The target is an HxlR family transcriptional regulator, a DNA-binding protein from Actinomycetes. Its binding site is a mostly helical surface, with nonpolar side chains bordered by charged residues and loops.

Target sequence: MLSGKWTAMLVRELLCGPLRFGELRAALGNPSAKTLTDRLRALEHDGVLTRTLYPEIPPRVEYELTERGRELWPVLTALHDWGVGHPRA

Starting minibinder, 68 residues: SEISDIESILRELSRLEEEFPDEAEPFAAFKRFLRRNSDMSGSEARRIFRLFMRMREEVLEYIYERRR

The binder's second and third helices lie against target L72, V75, L79 and W82, with target R68 and E71 at one end of the site. Each variant mutates the best binder so far, called the reference. All structures and binding effects here are predicted by evaluating modelled interfaces, not measured.

## Variant 1: M40Q+I48Y

In the starting binder, M40 rests against target R68, and I48 against target R68 and L72. The calculation has no clear preference for M40Q+I48Y, so the reference stays.

Q40 makes no lasting contact, while Y48 keeps target R68 and trades L72 packing for a hydrogen bond to the target D46 backbone. Gains and losses may cancel.

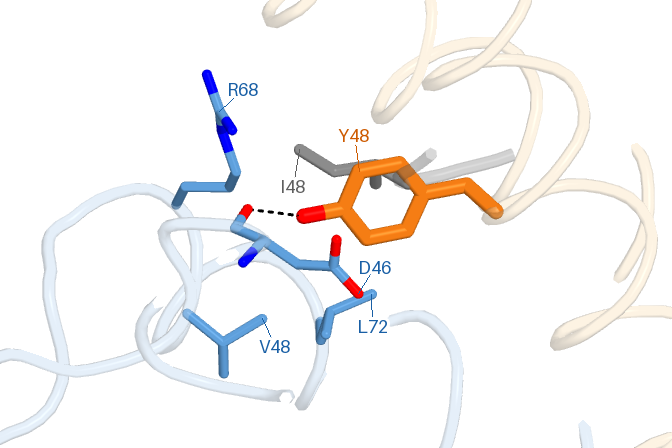
I48Y, with the old side chain gray, the new one orange, and target D46, V48, R68 and L72 blue. The close-ups each come from a single predicted structure, whose polar contacts are dashed; the text goes by what most predictions agree on, which may be fewer bonds.

## Variant 2: I48F

I48F replaces the same isoleucine, against target R68 and L72, with phenylalanine. The calculation favors it, and it becomes the reference.

F48 keeps both contacts and adds target V48. Binder N37 now touches target R68, and binder D39 forms a salt bridge with it. A large ring without tyrosine's hydroxyl probably suits this patch of nonpolar side chains.

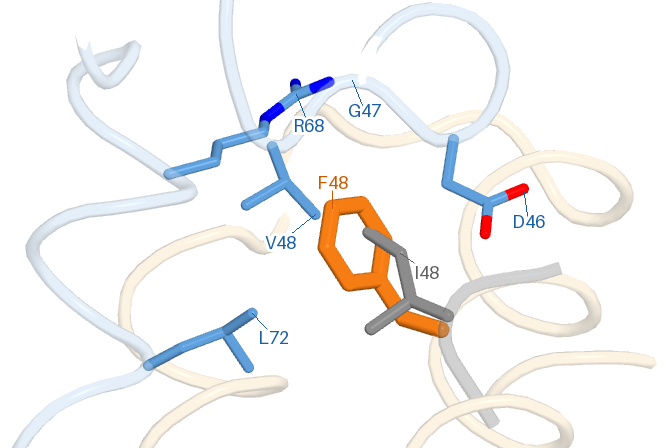
I48F among target D46, G47, V48, R68 and L72.

## Variant 3: N37Y+L51D

Binder N37 lies against target R68, while L51 only grazes target T7, D46, V48 and L72. N37Y+L51D is strongly disfavored by the calculation and is dropped.

Y37 contacts target R68 and E71. D51 touches target L2 but sits near the negative target D46. Charge repulsion is a plausible cause, though the mutations are not tested separately.

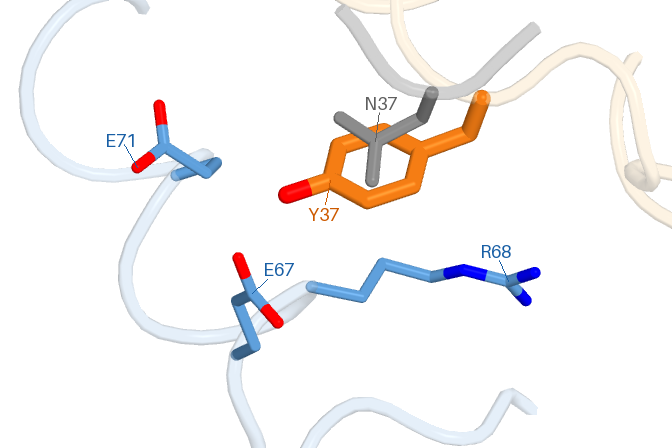
N37Y beside target E67, R68 and E71.

## Variant 4: R67L

Near the binder's C-terminus, R67 leans on target P87. The calculation is indifferent to R67L, and arginine stays.

L67 contacts target R88 instead, apparently exchanging one peripheral contact for another of similar worth.

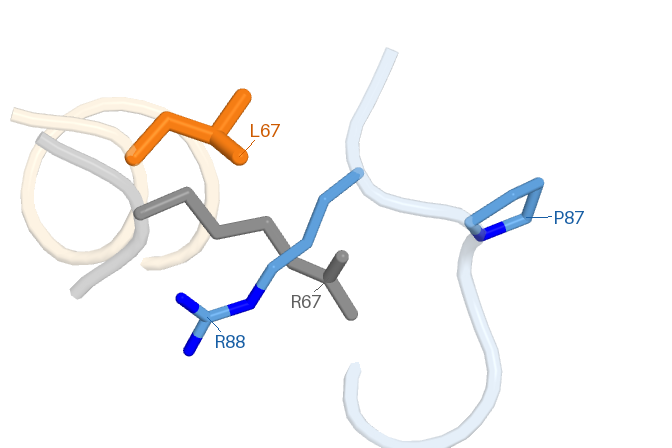
R67L near target P87 and R88.

## Variant 5: F48L+F52R

F48L+F52R replaces two binder rings: F48, against target V48, R68 and L72, and F52, against target V75 and L79. The calculation disfavors the pair by a wide margin, so both rings remain.

L48 packs only against target D46, and R52 keeps target L79 but loses V75. The salt bridge from binder D39 to target R68 also disappears. Reduced packing and a charge on a nonpolar surface could both contribute.

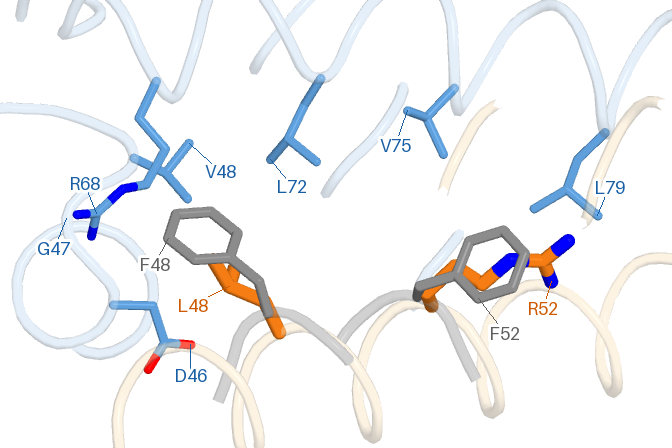
F48L+F52R with target D46, V48, R68, L72, V75 and L79.

## Variant 6: F48R

F48R puts a positive side chain where the ring meets target V48, R68 and L72. It is heavily disfavored by the calculation and set aside.

R48 hydrogen-bonds to the backbone of target D46 and G47, but leaves V48 and L72 and brings its charge close to target R68. The new bonds seem unable to repay the lost packing and repulsion.

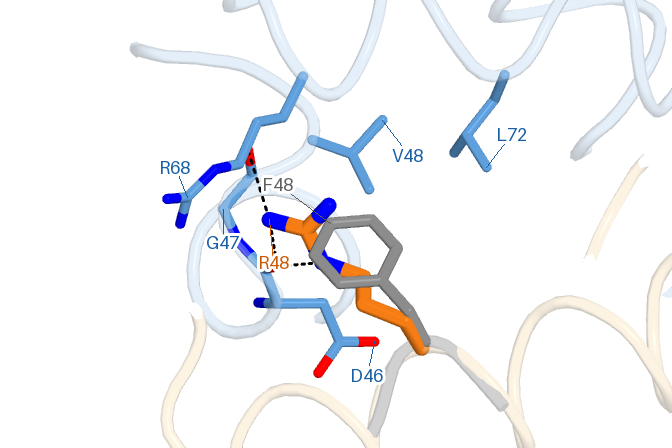
F48R amid target D46, G47, V48, R68 and L72.

## Variant 7: Y62L

Binder Y62 only brushes target K5. Y62L is neither favored nor disfavored, leaving the reference unchanged.

L62 has no persistent target contact, suggesting that the tyrosine contributes little here.

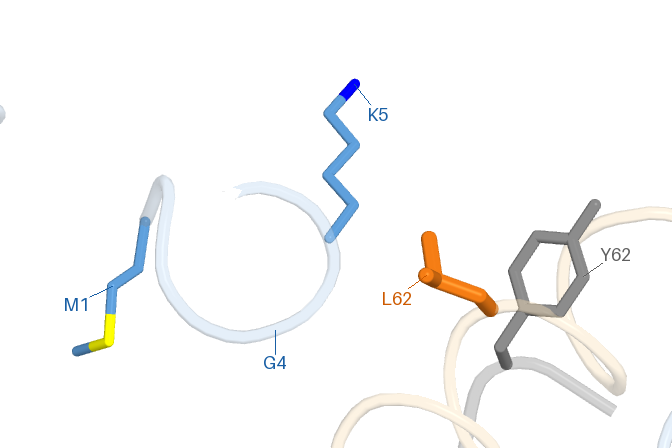
Y62L near target M1, G4 and K5.

## Variant 8: F33A+R36I

On the binder's second helix, F33 covers target R68, E71 and L72, and R36 forms a salt bridge with target E71. The calculation disfavors F33A+R36I, which is not kept.

A33 scarcely reaches target E71 and V75, and I36 finds no stable partner. The missing ring, the broken salt bridge or both may be responsible.

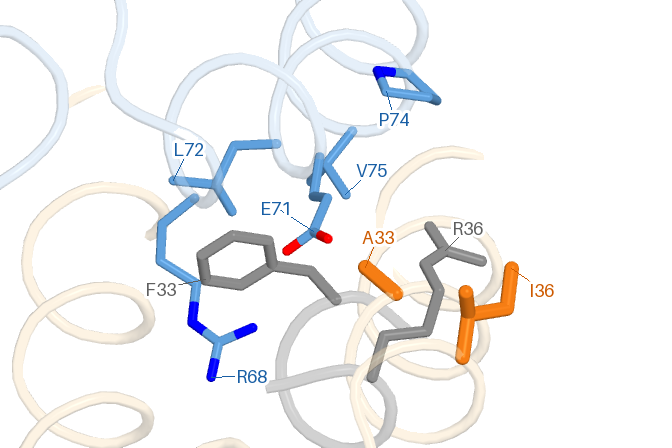
F33A+R36I facing target R68, E71, L72, P74 and V75.

## Variant 9: F48L

F48L now comes alone, replacing the ring against target V48, R68 and L72. It is disfavored by the calculation, and F48 stays.

L48 merely skims those residues and target D46, so being nonpolar seems insufficient without the ring's reach. The setback is smaller than with F48L+F52R, implying that F52R carries its own cost in that pair.

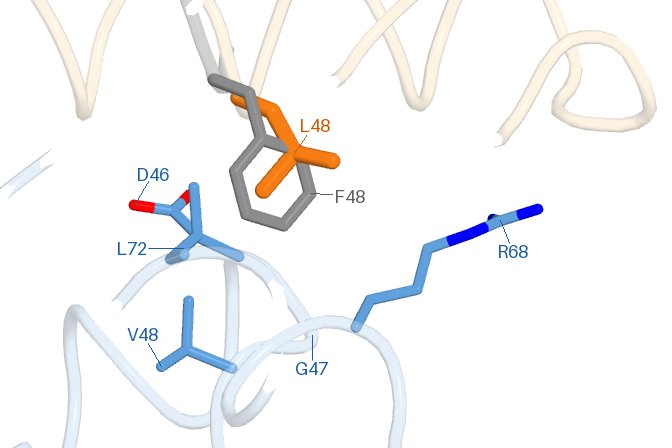
F48L beside target D46, G47, V48, R68 and L72.

## Variant 10: F48H+V59F

F48H+V59F changes the same ring together with binder V59, which touches target W82. The calculation disfavors this combination, and the reference holds.

H48 makes only glancing contact with target D46, R68 and L72, while F59 shifts to target L79 and H80. A smaller, more polar ring may fill position 48 poorly, although V59F could share the blame.

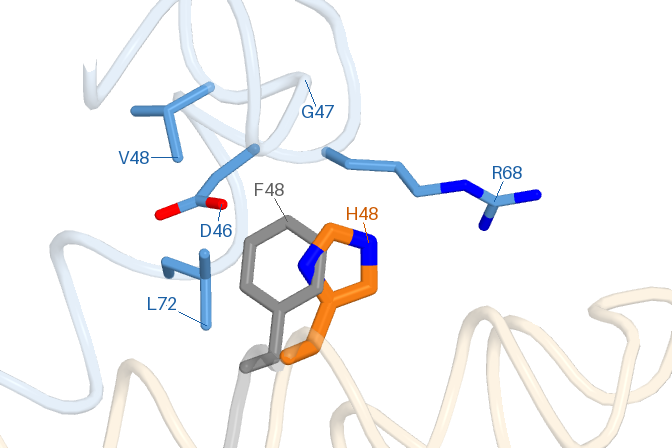
F48H with target D46, G47, V48, R68 and L72.

## Variant 11: E23D

E23D shortens a binder loop residue that rests on target W82. It comes out about level in the calculation and is not adopted.

D23 keeps that packing and adds a hydrogen bond to target W82, but the backbone of binder D22 loses its own. One bond probably just replaces the other.

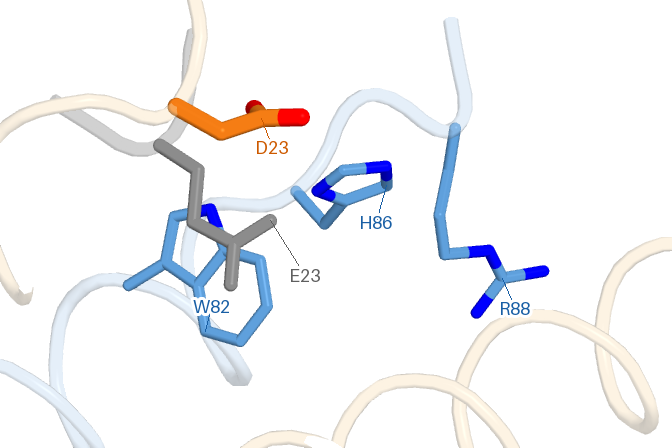
E23D near target W82, H86 and R88.

## Variant 12: R36K+Y62F

Binder R36 pairs with target E71, and Y62 lightly touches target K5. The calculation sees little difference with R36K+Y62F, so neither mutation is retained.

K36 preserves the salt bridge, and F62 settles against target L2. Both substitutions conserve side-chain character, which likely explains the tie.

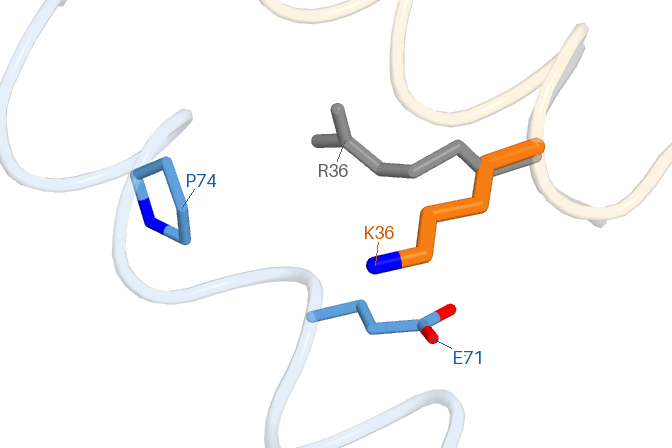
R36K beside target E71 and P74.

## Variant 13: L51F+R67N

Binder L51 is just within reach of target T7, D46, V48 and L72, and R67 contacts target P87. L51F+R67N is favored by the calculation, and both mutations enter the reference.

F51 packs against target T7, V48, L72 and L76, whereas N67 only grazes target R88. Binder V59 also gains target L79. Fuller packing at position 51 is the likelier explanation, given the neutral R67L, but no variant isolates it.

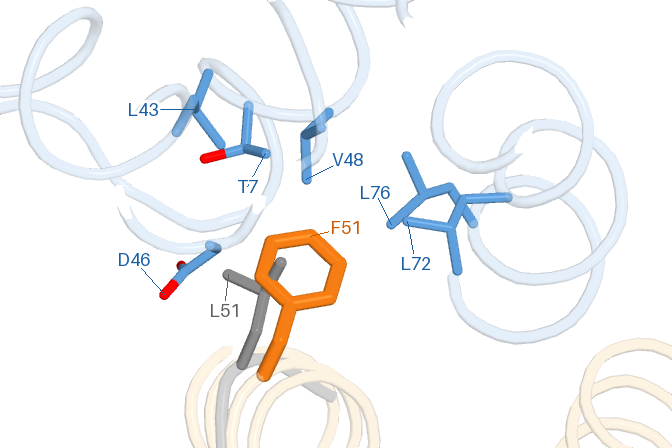
L51F among target T7, L43, D46, V48, L72 and L76.

## Variant 14: E25G+M55E

Binder E25 hardly contacts target A78, while M55 lies against target G4, T7 and L76. The calculation favors E25G+M55E, making this the new reference.

G25 remains marginal to the interface. E55 touches and hydrogen-bonds to target T7, and binder E58 gains a salt bridge with target R39. These polar contacts may suit this edge of the site better than methionine packing, though E25G could also contribute.

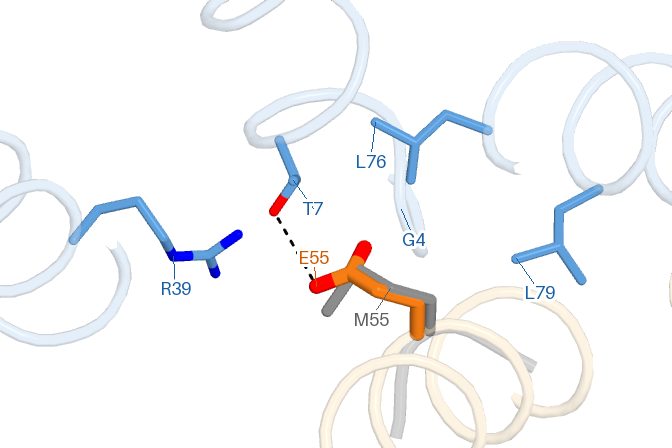
M55E with target G4, T7, R39, L76 and L79.

## Variant 15: E23Q+G42L

Binder E23 rests on target W82, and G42 has no regular target partner. E23Q+G42L is roughly neutral in the calculation and is not carried forward.

Q23 still contacts target W82, and L42 stays out of the interface. As with E23D, packing on the tryptophan survives, which may matter more than the exact side chain.

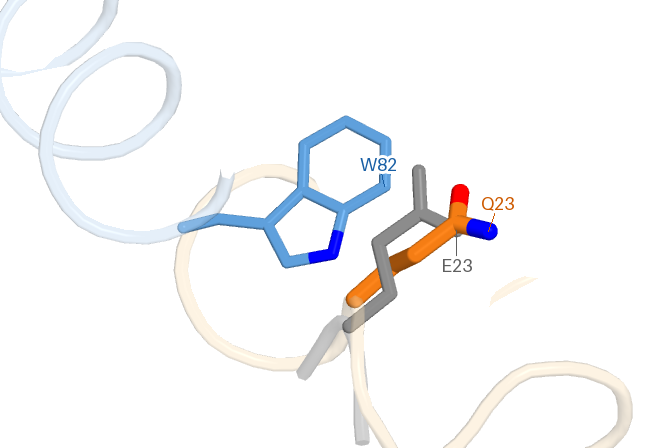
E23Q next to target W82.

## Variant 16: G25M+F48Q

In the current reference, binder G25 brushes target A78, and F48 sits against target G47, R68 and L72. G25M+F48Q is disfavored by the calculation and discarded.

M25 still only skims target A78. Q48 gives up the ring's packing for a hydrogen bond to the target D46 backbone. Lost packing would fit the other replacements of F48, though an effect of G25M cannot be excluded.

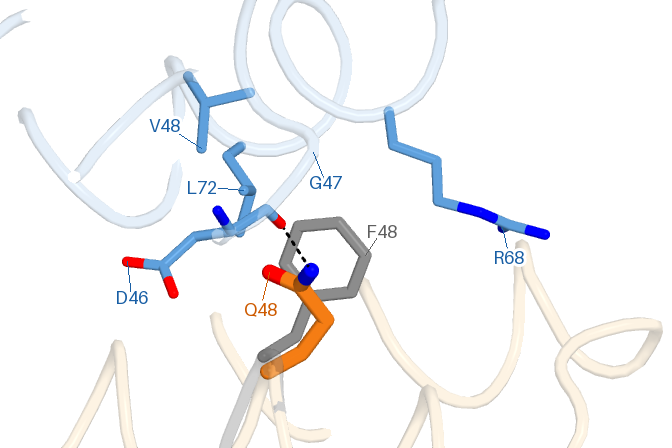
F48Q amid target D46, G47, V48, R68 and L72.

## The final design

The best design is variant 14, which carries E25G+I48F+L51F+M55E+R67N. The calculation strongly favors it over the starting binder, and its interface is predicted with confidence.

Final sequence: SEISDIESILRELSRLEEEFPDEAGPFAAFKRFLRRNSDMSGSEARRFFRFFMREREEVLEYIYERNR

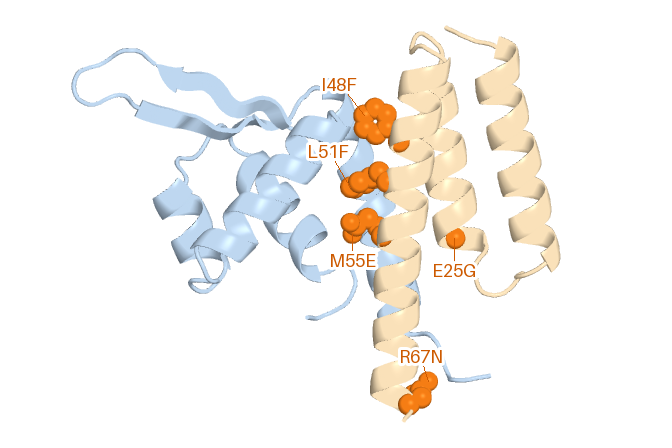
The final complex, with the target pale blue, the binder pale orange, and side chains that differ from the start as orange spheres.

The predictions favor an aromatic core over target V48, L72, V75, L76 and L79. Phenylalanine at binder position 48 has the clearest support. Phenylalanines at 33, 51 and 52 complete the core, although their evidence comes from paired mutations. Further along, nonpolar binder P26, V59, L60 and I63 gather around target W82 in the model.

Around this core, the favored design offers complementary polar partners: binder D39 and E44 for target R68, binder R54 for target D46, binder E55 for target T7, and binder E58 for target R39. Binder positions 23, 62 and 67 appear tolerant of the substitutions tried.

The predictions argue against shrinking the core rings, exchanging their packing for hydrogen bonds to the target backbone, or putting charges in the core, particularly a positive one beside target R68 or, less certainly, a negative one beside target D46.